Ranking antibody Fv variants against a rhodanese domain-containing protein

The target is a rhodanese domain-containing protein from Erysipelotrichales, and the sequence here may cover just one domain. Its site is a patchwork of loops, strands and helices that mixes acidic and hydrophobic side chains.

Target sequence: MFGFGKKIEIKKLDINEGYRRYVKNPDKYVIICADEVKDFDNLHIAGAECLPLRIMDHFEDYYPEEDCIYCVYAINPAISERAYKKIYKKGYEVYDMGGFMDFHEQEEGLNASKRSLRRKK

Starting Fv: VH: EVQLVQSGAEVKKPGSSVKVSCKASGGNFSLYPISWVRQAPGQGLEWMGVIDLLIETINYAQKFQGRVTITADESTSTAYMELSSLRSEDTAVYYCARSGDGQGPQAFAYWGQGTLVTVSS VL: NFMLTQPHSVSESPGKTVTISCTRSSGDIRTTGVQWYQQRPGSAPTTVIYENKKRPSGVPDRFSGSIDSSSNSASLTISGLKTEDEADYYCQSYDRRARAVVFGGGTKLTVL

Modelled complex:
Amino acid sequence: MFGFGKKIEIKKLDINEGYRRYVKNPDKYVIICADEVKDFDNLHIAGAECLPLRIMDHFEDYYPEEDCIYCVYAINPAISERAYKKIYKKGYEVYDMGGFMDFHEQEEGLNASKRSLRRKK
Amino acid sequence: EVQLVQSGAEVKKPGSSVKVSCKASGGNFSLYPISWVRQAPGQGLEWMGVIDLLIETINYAQKFQGRVTITADESTSTAYMELSSLRSEDTAVYYCARSGDGQGPQAFAYWGQGTLVTVSS
Amino acid sequence: NFMLTQPHSVSESPGKTVTISCTRSSGDIRTTGVQWYQQRPGSAPTTVIYENKKRPSGVPDRFSGSIDSSSNSASLTISGLKTEDEADYYCQSYDRRARAVVFGGGTKLTVL
Repeated sequence: MFGFGKKIEIKKLDINEGYRRYVKNPDKYVIICADEVKDFDNLHIAGAECLPLRIMDHFEDYYPEEDCIYCVYAINPAISERAYKKIYKKGYEVYDMGGFMDFHEQEEGLNASKRSLRRKK
Repeated sequence: EVQLVQSGAEVKKPGSSVKVSCKASGGNFSLYPISWVRQAPGQGLEWMGVIDLLIETINYAQKFQGRVTITADESTSTAYMELSSLRSEDTAVYYCARSGDGQGPQAFAYWGQGTLVTVSS
Repeated sequence: NFMLTQPHSVSESPGKTVTISCTRSSGDIRTTGVQWYQQRPGSAPTTVIYENKKRPSGVPDRFSGSIDSSSNSASLTISGLKTEDEADYYCQSYDRRARAVVFGGGTKLTVL
């Protein structure tokens, strides 16, 4: 019959709205960047934590808390979606925030290493 | 069985540095973060920092930022903590600690035996 | 950054029950897991509770952990106290924003 209609529903959250929710309640919301640490250190959403997609199967080792709401992004939205699916399959409350290029908060919403900081323009 | 074996006690002068080693056995060294925790005589436990080779990060407690350096050598399964510009207040027992399987990196299932560092003139 | 506050000392007689509290100063105690460590004089700490209420293998079931969200605290309860339980006890949690481990100040348990 039909293959299962088992398509995991991707719970989307606008990345700027995700950031605003995190700012209002930083104990409840956890922003996860699924890029490698080198790219994360260069530039990331302020307050975000890094867990590369490469090791996302270890998610519950880093994030055992089941009461938090997780919000995932990456530079490449396809990477964000893959990370979302791995976290969702482990039973966590998670949203796919998609690609980092959609984030348009000014520098106060961004964090970078001192040597990597660049102006947007 | 996981074991963490630390280097022996040291006596140091103020202004010098100390480097304590922590050799891990009985597990895959690079899969588990190694934290350093110290305890001054008659005092409580104080976290100093962590190295996580899997995600390639090092984090230091703000109090020790600039004076502590945590490193690891995968080929010898050994972590190191170096504390510089020593003062008498740095007299303490220094521990390394590691998480267990299926526990977050912040849960210390295994502890080294401790290394007494005495700082005196 | 938040602090974890424990009573400085507690005492109780063998066979009785003691509870050691661990109160978080800001942010919700449930945000990250709470660990409990036992430390006997001259020894490294050992884990008696992790992730609020889980016991490592080998830890007797008379050790239990709990969370009280109304007081924003964790508790370690030791029933059927034995003289070997006399030790210092530390709670520990994680400050996610600072990416830092936080220990409580420790509680000296005396078994009279």

Numbering runs sequentially along each chain rather than by an antibody scheme. Nothing here is measured: structures and binding outcomes alike are computed.

In the starting model, heavy Asp52, Leu54 and Ile55 of CDR-H2 cover a patch formed by target Ile55, His58 and Tyr62. CDR-H3 lies against target Asp61 and Tyr62. Light Thr32 and Gly33 meet target Glu65, while light Arg96 forms salt bridges with target Glu49 and Glu65. Each trial is built on the running best and compared with it.

1. With light R99M, predicted affinity decreases, and the start remains the running best. This CDR-L3 arginine only grazes target Phe40, Ala48 and Cys50, and the methionine variant cannot be placed reliably. Losing a side chain that can donate hydrogen bonds may matter, but such faint contacts do not settle it.

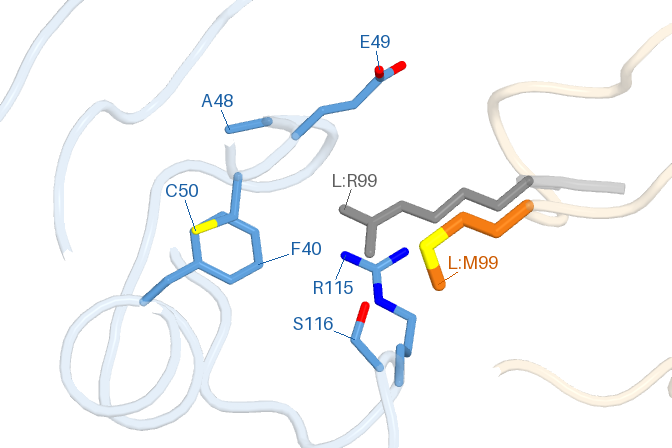
Light R99M, with the old side chain in gray, the new one in orange, and target residues including Phe40, Ala48 and Cys50 in blue. Only one of the repeated predictions is pictured each time, with dashes for its possible hydrogen bonds; only those that persist from model to model count as bonds in the text.

2. Heavy L54W is strongly disfavored by the calculation and is dropped. The CDR-H2 leucine rests against target Ile55 and His58, whereas tryptophan leaves the binding geometry uncertain. A plausible reading is that the broad, rigid indole is too large for this spot.

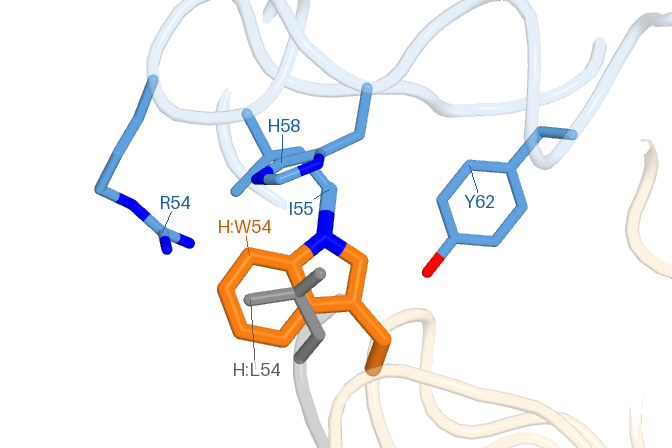
Heavy L54W beside target Arg54, Ile55, His58 and Tyr62.

3. Heavy E56D leaves predicted affinity about the same and is not kept. Glutamate at this CDR-H2 position just brushes target Val37, and the shorter aspartate makes no lasting contact. The charge is preserved, and there seems to be little contact to lose.

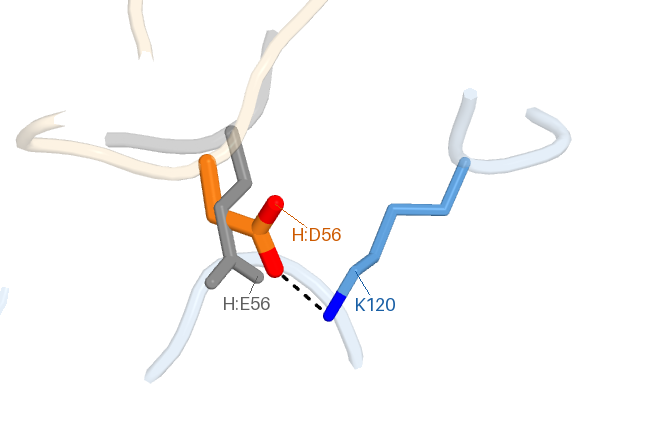
Heavy E56D, shown with target Lys120.

4. Light T31A makes the modelled interaction stronger and joins the running best. In CDR-L1, threonine skims target Asp27, Glu65 and Cys68, and alanine retains only the faint contacts with Asp27 and Cys68. A smaller, unbranched side chain may help the loop settle, though no new contact explains the gain.

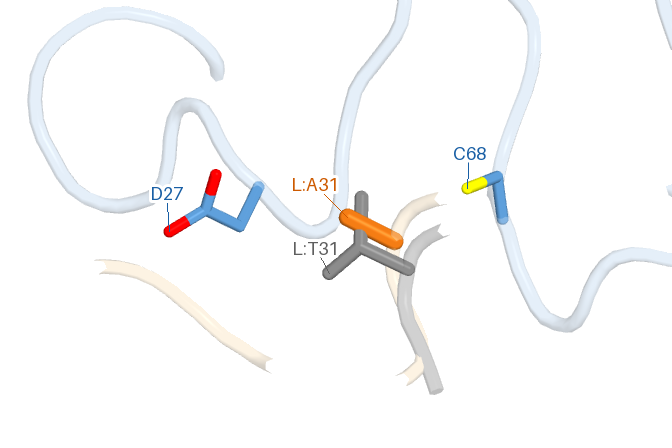
Light T31A near target Asp27 and Cys68.

5. Heavy L54I decreases predicted affinity sharply, so leucine stays. In the running best it nestles against target Ile55, His58 and Tyr62, while the isoleucine variant has no dependable placement. The two residues match in size and are both hydrophobic, which points to shape: isoleucine branches closer to the backbone.

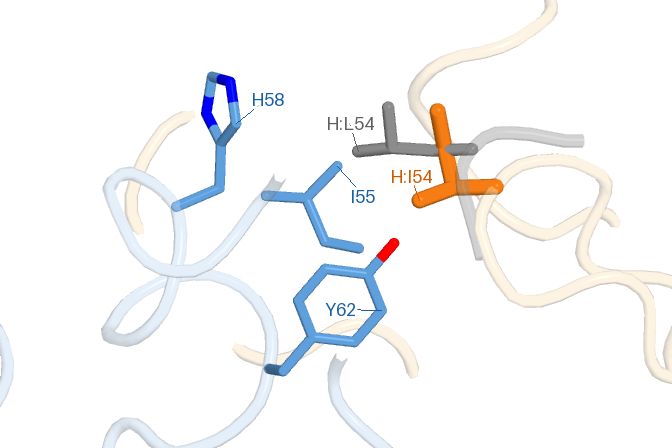
Heavy L54I with target Ile55, His58 and Tyr62.

6. Combining heavy L54V, light R30S and light R97Y makes the modelled interaction much weaker, and none is kept. Beforehand, heavy Leu54 sits on its usual patch, light Arg30 in CDR-L1 grazes target Asp67, and light Arg97 in CDR-L3 leans on target Pro26. The new complex is too uncertain to read. Short, beta-branched valine is a reasonable suspect given trial 5, but the three effects cannot be separated.

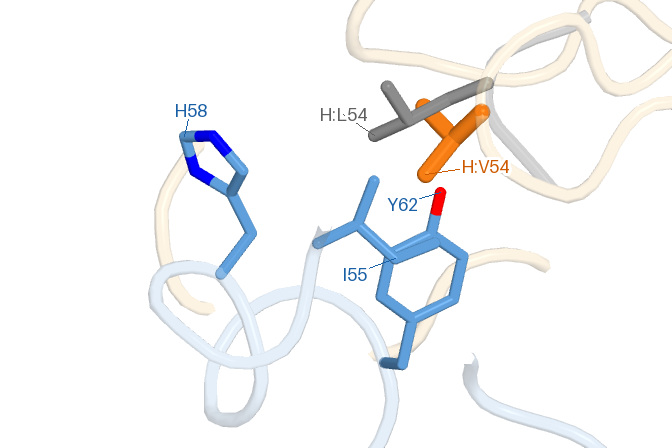
Heavy L54V next to target Ile55, His58 and Tyr62.

7. The calculation is essentially indifferent to heavy N59E, so the running best stands. The CDR-H2 asparagine has no persistent partner on the target, whereas glutamate lies against target Arg115 and forms a salt bridge with it. The backbone of heavy Gly102 also gains a hydrogen bond to target Asp61. These additions may pay little because polar groups must give up water to pair.

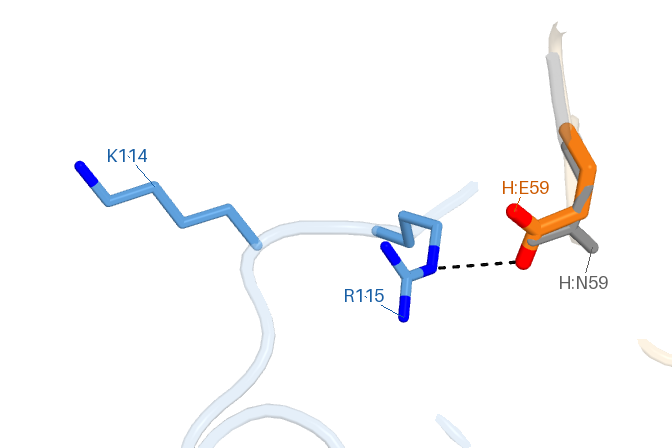
Heavy N59E alongside target Lys114 and Arg115.

8. With light R96F, predicted affinity decreases greatly, and arginine is retained. This CDR-L3 residue lies against target Glu49 and Tyr63 and makes a salt bridge with Glu49. The phenylalanine variant yields no trustworthy arrangement. A ring can offer packing but no positive charge, which this acidic part of the site probably calls for.

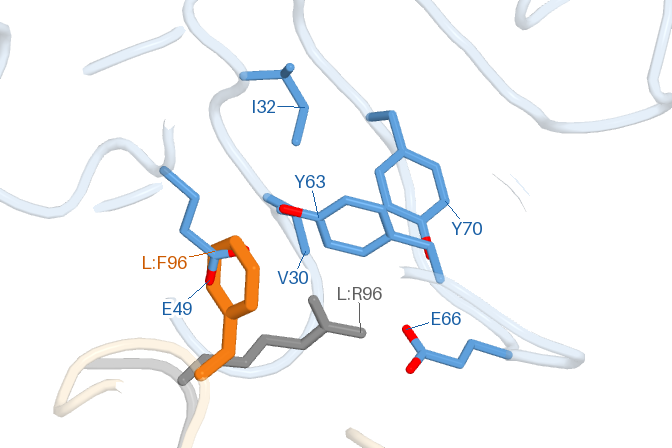
Light R96F superimposed on the earlier design's pose, with target residues including Val30, Glu49 and Tyr63.

9. Heavy D52W, G102H and Q103N together are strongly disfavored by the calculation and are discarded. Heavy Asp52 in CDR-H2 both touches and hydrogen bonds to target Tyr62. In CDR-H3, heavy Gly102 skims target Glu60 and Asp61, and heavy Gln103 skims that same aspartate. The variant's contacts cannot be assigned with confidence. Replacing a small hydrogen-bonding residue with tryptophan could be the main cost, but no trial isolates it.

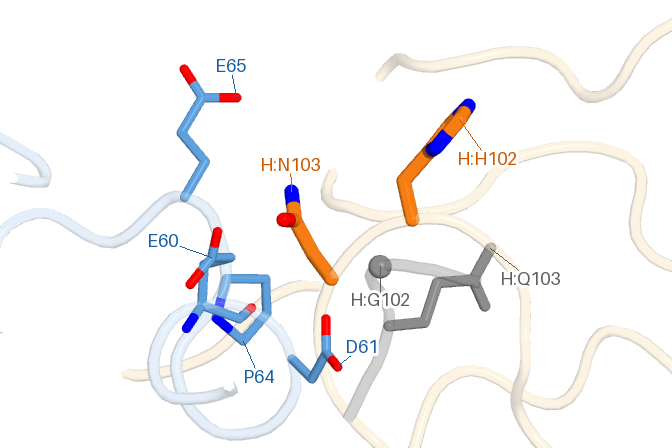
Heavy G102H and Q103N overlaid on the earlier design's pose, with target Glu60, Asp61, Pro64 and Glu65.

10. Under heavy L54D, the modelled interaction gets far weaker, and the running best is unchanged. Leucine's fit against target Ile55, His58 and Tyr62 gives way to a poorly defined complex. Aspartate branches at the same carbon as leucine, but its charge is probably costly against this largely nonpolar patch.

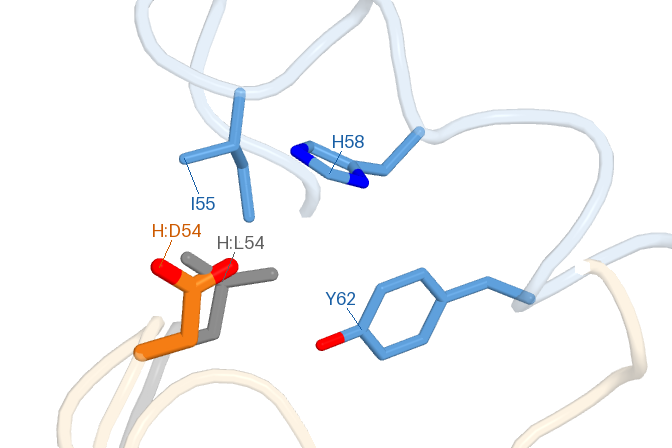
Heavy L54D placed on the earlier design's pose, with target Ile55, His58 and Tyr62.

11. Predicted affinity holds roughly steady with heavy G102D, which is not carried forward. The CDR-H3 glycine sits at the fringe of target Glu60 and Asp61, and aspartate finds no consistent contact, although heavy Pro105 gains packing against target Asp61. The new carboxylate may face solvent, which would spare it repulsion from the target's acids.

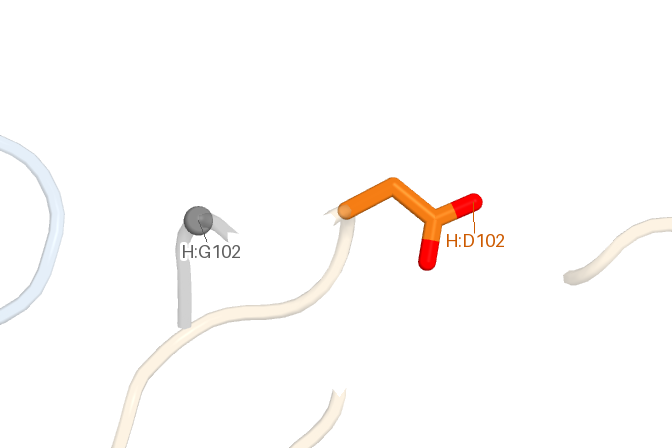
Heavy G102D, with the old binder overlaid on the new pose and no target residue near enough to draw.

12. Heavy P105V increases predicted affinity by a large margin and enters the running best. Proline at this CDR-H3 position contacts target Tyr62. Valine packs against both target Asp61 and Tyr62 and makes a backbone-to-backbone hydrogen bond with Asp61. Proline has no amide hydrogen to donate, so the gain plausibly comes from freeing the backbone while keeping a compact hydrophobic side chain.

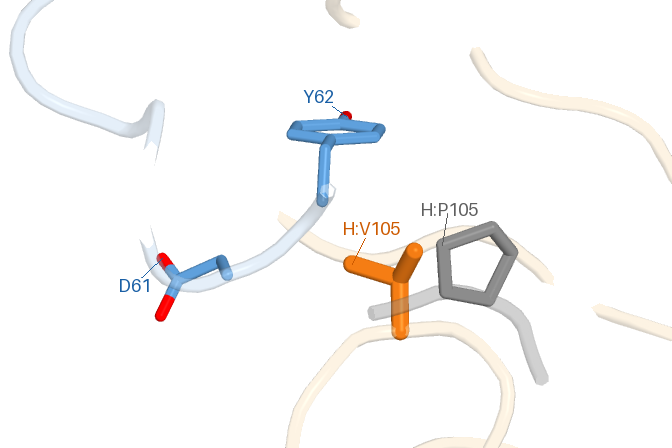
Heavy P105V beside target Asp61 and Tyr62.

13. Light G33H is favored by the calculation and is kept. Glycine in CDR-L1 offers a backbone hydrogen bond to target Glu65. Histidine preserves it and adds packing against target Pro64 and Glu65, while light Glu51 loses its contact with that proline. The ring appears to cover surface that glycine cannot reach, enough to outweigh the loss.

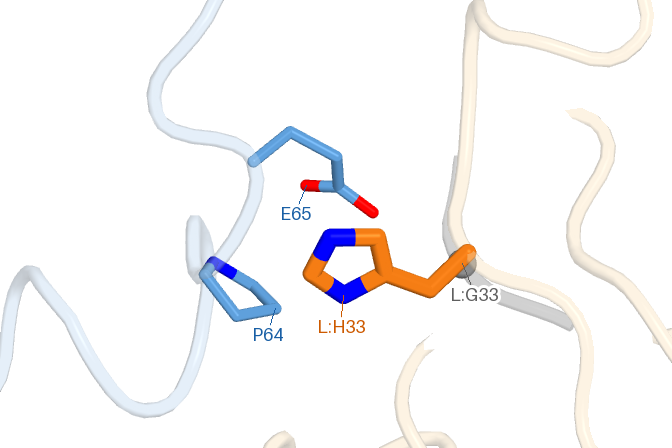
Light G33H with target Pro64 and Glu65.

14. With heavy E56G, heavy Q106H and light R99Y, the modelled interaction gets stronger, and all three are carried forward. Heavy Gly56 still brushes target Val37 but loses glutamate's marginal contact with target Arg54. In CDR-H3, heavy Gln106 grazes target Asp61 and Tyr62, and histidine grazes only the latter. Light Tyr99 maintains the hydrogen bond that arginine by now makes to the backbone of target Ala48. Elsewhere, heavy Ile55 gains packing against target Pro52, and light Thr32 loses its packing against target Glu65. No single mutation can take the credit.

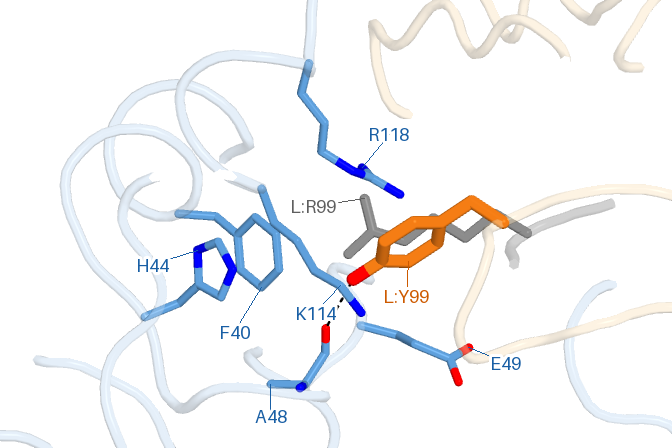
Light R99Y among target residues including Phe40, His44, Ala48 and Glu49.

The best design overall carries heavy E56G, P105V and Q106H with light T31A, G33H and R99Y. Its predicted affinity is far above that of the start, and its interface is modelled with confidence.

Final Fv: VH: EVQLVQSGAEVKKPGSSVKVSCKASGGNFSLYPISWVRQAPGQGLEWMGVIDLLIGTINYAQKFQGRVTITADESTSTAYMELSSLRSEDTAVYYCARSGDGQGVHAFAYWGQGTLVTVSS VL: NFMLTQPHSVSESPGKTVTISCTRSSGDIRATHVQWYQQRPGSAPTTVIYENKKRPSGVPDRFSGSIDSSSNSASLTISGLKTEDEADYYCQSYDRRAYAVVFGGGTKLTVL

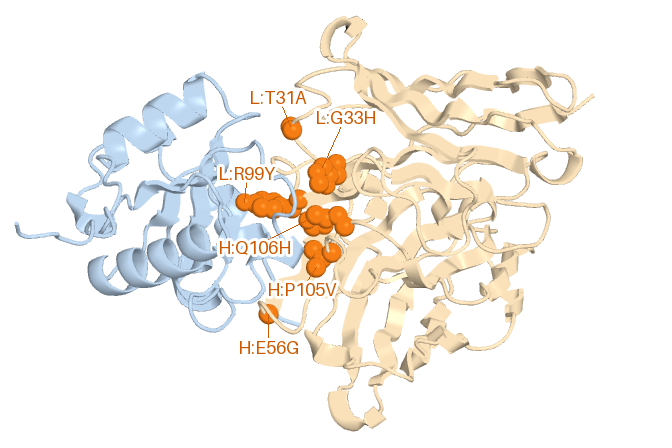
The whole final complex, with the target in pale blue, the binder in pale orange, and side chains that differ from the start as orange spheres.

The predictions favor a binder that fits closely over target Ile55, His58 and Tyr62, using leucine at heavy 54, with heavy Ile55 packing alongside and heavy Asp52 supplying a hydrogen bond. At heavy 105 they prefer valine, which combines compact hydrophobic packing with a backbone able to pair with target Asp61.

On the light chain, they favor a positive Arg96 facing target Glu49 and Glu65, a small Ala31 that ends up packed against target Asp27, and a His33 ring over target Pro64 and Glu65. Light 99 seems best served by a hydrogen bond donor, such as arginine or tyrosine, that reaches the backbone of target Ala48.

The single acidic substitutions at heavy 56, 59 and 102 make little computed difference, even when one adds a salt bridge. The changes the predictions argue against are methionine at light 99, an uncharged ring at light 96, and a bulky, beta-branched or acidic replacement for heavy Leu54.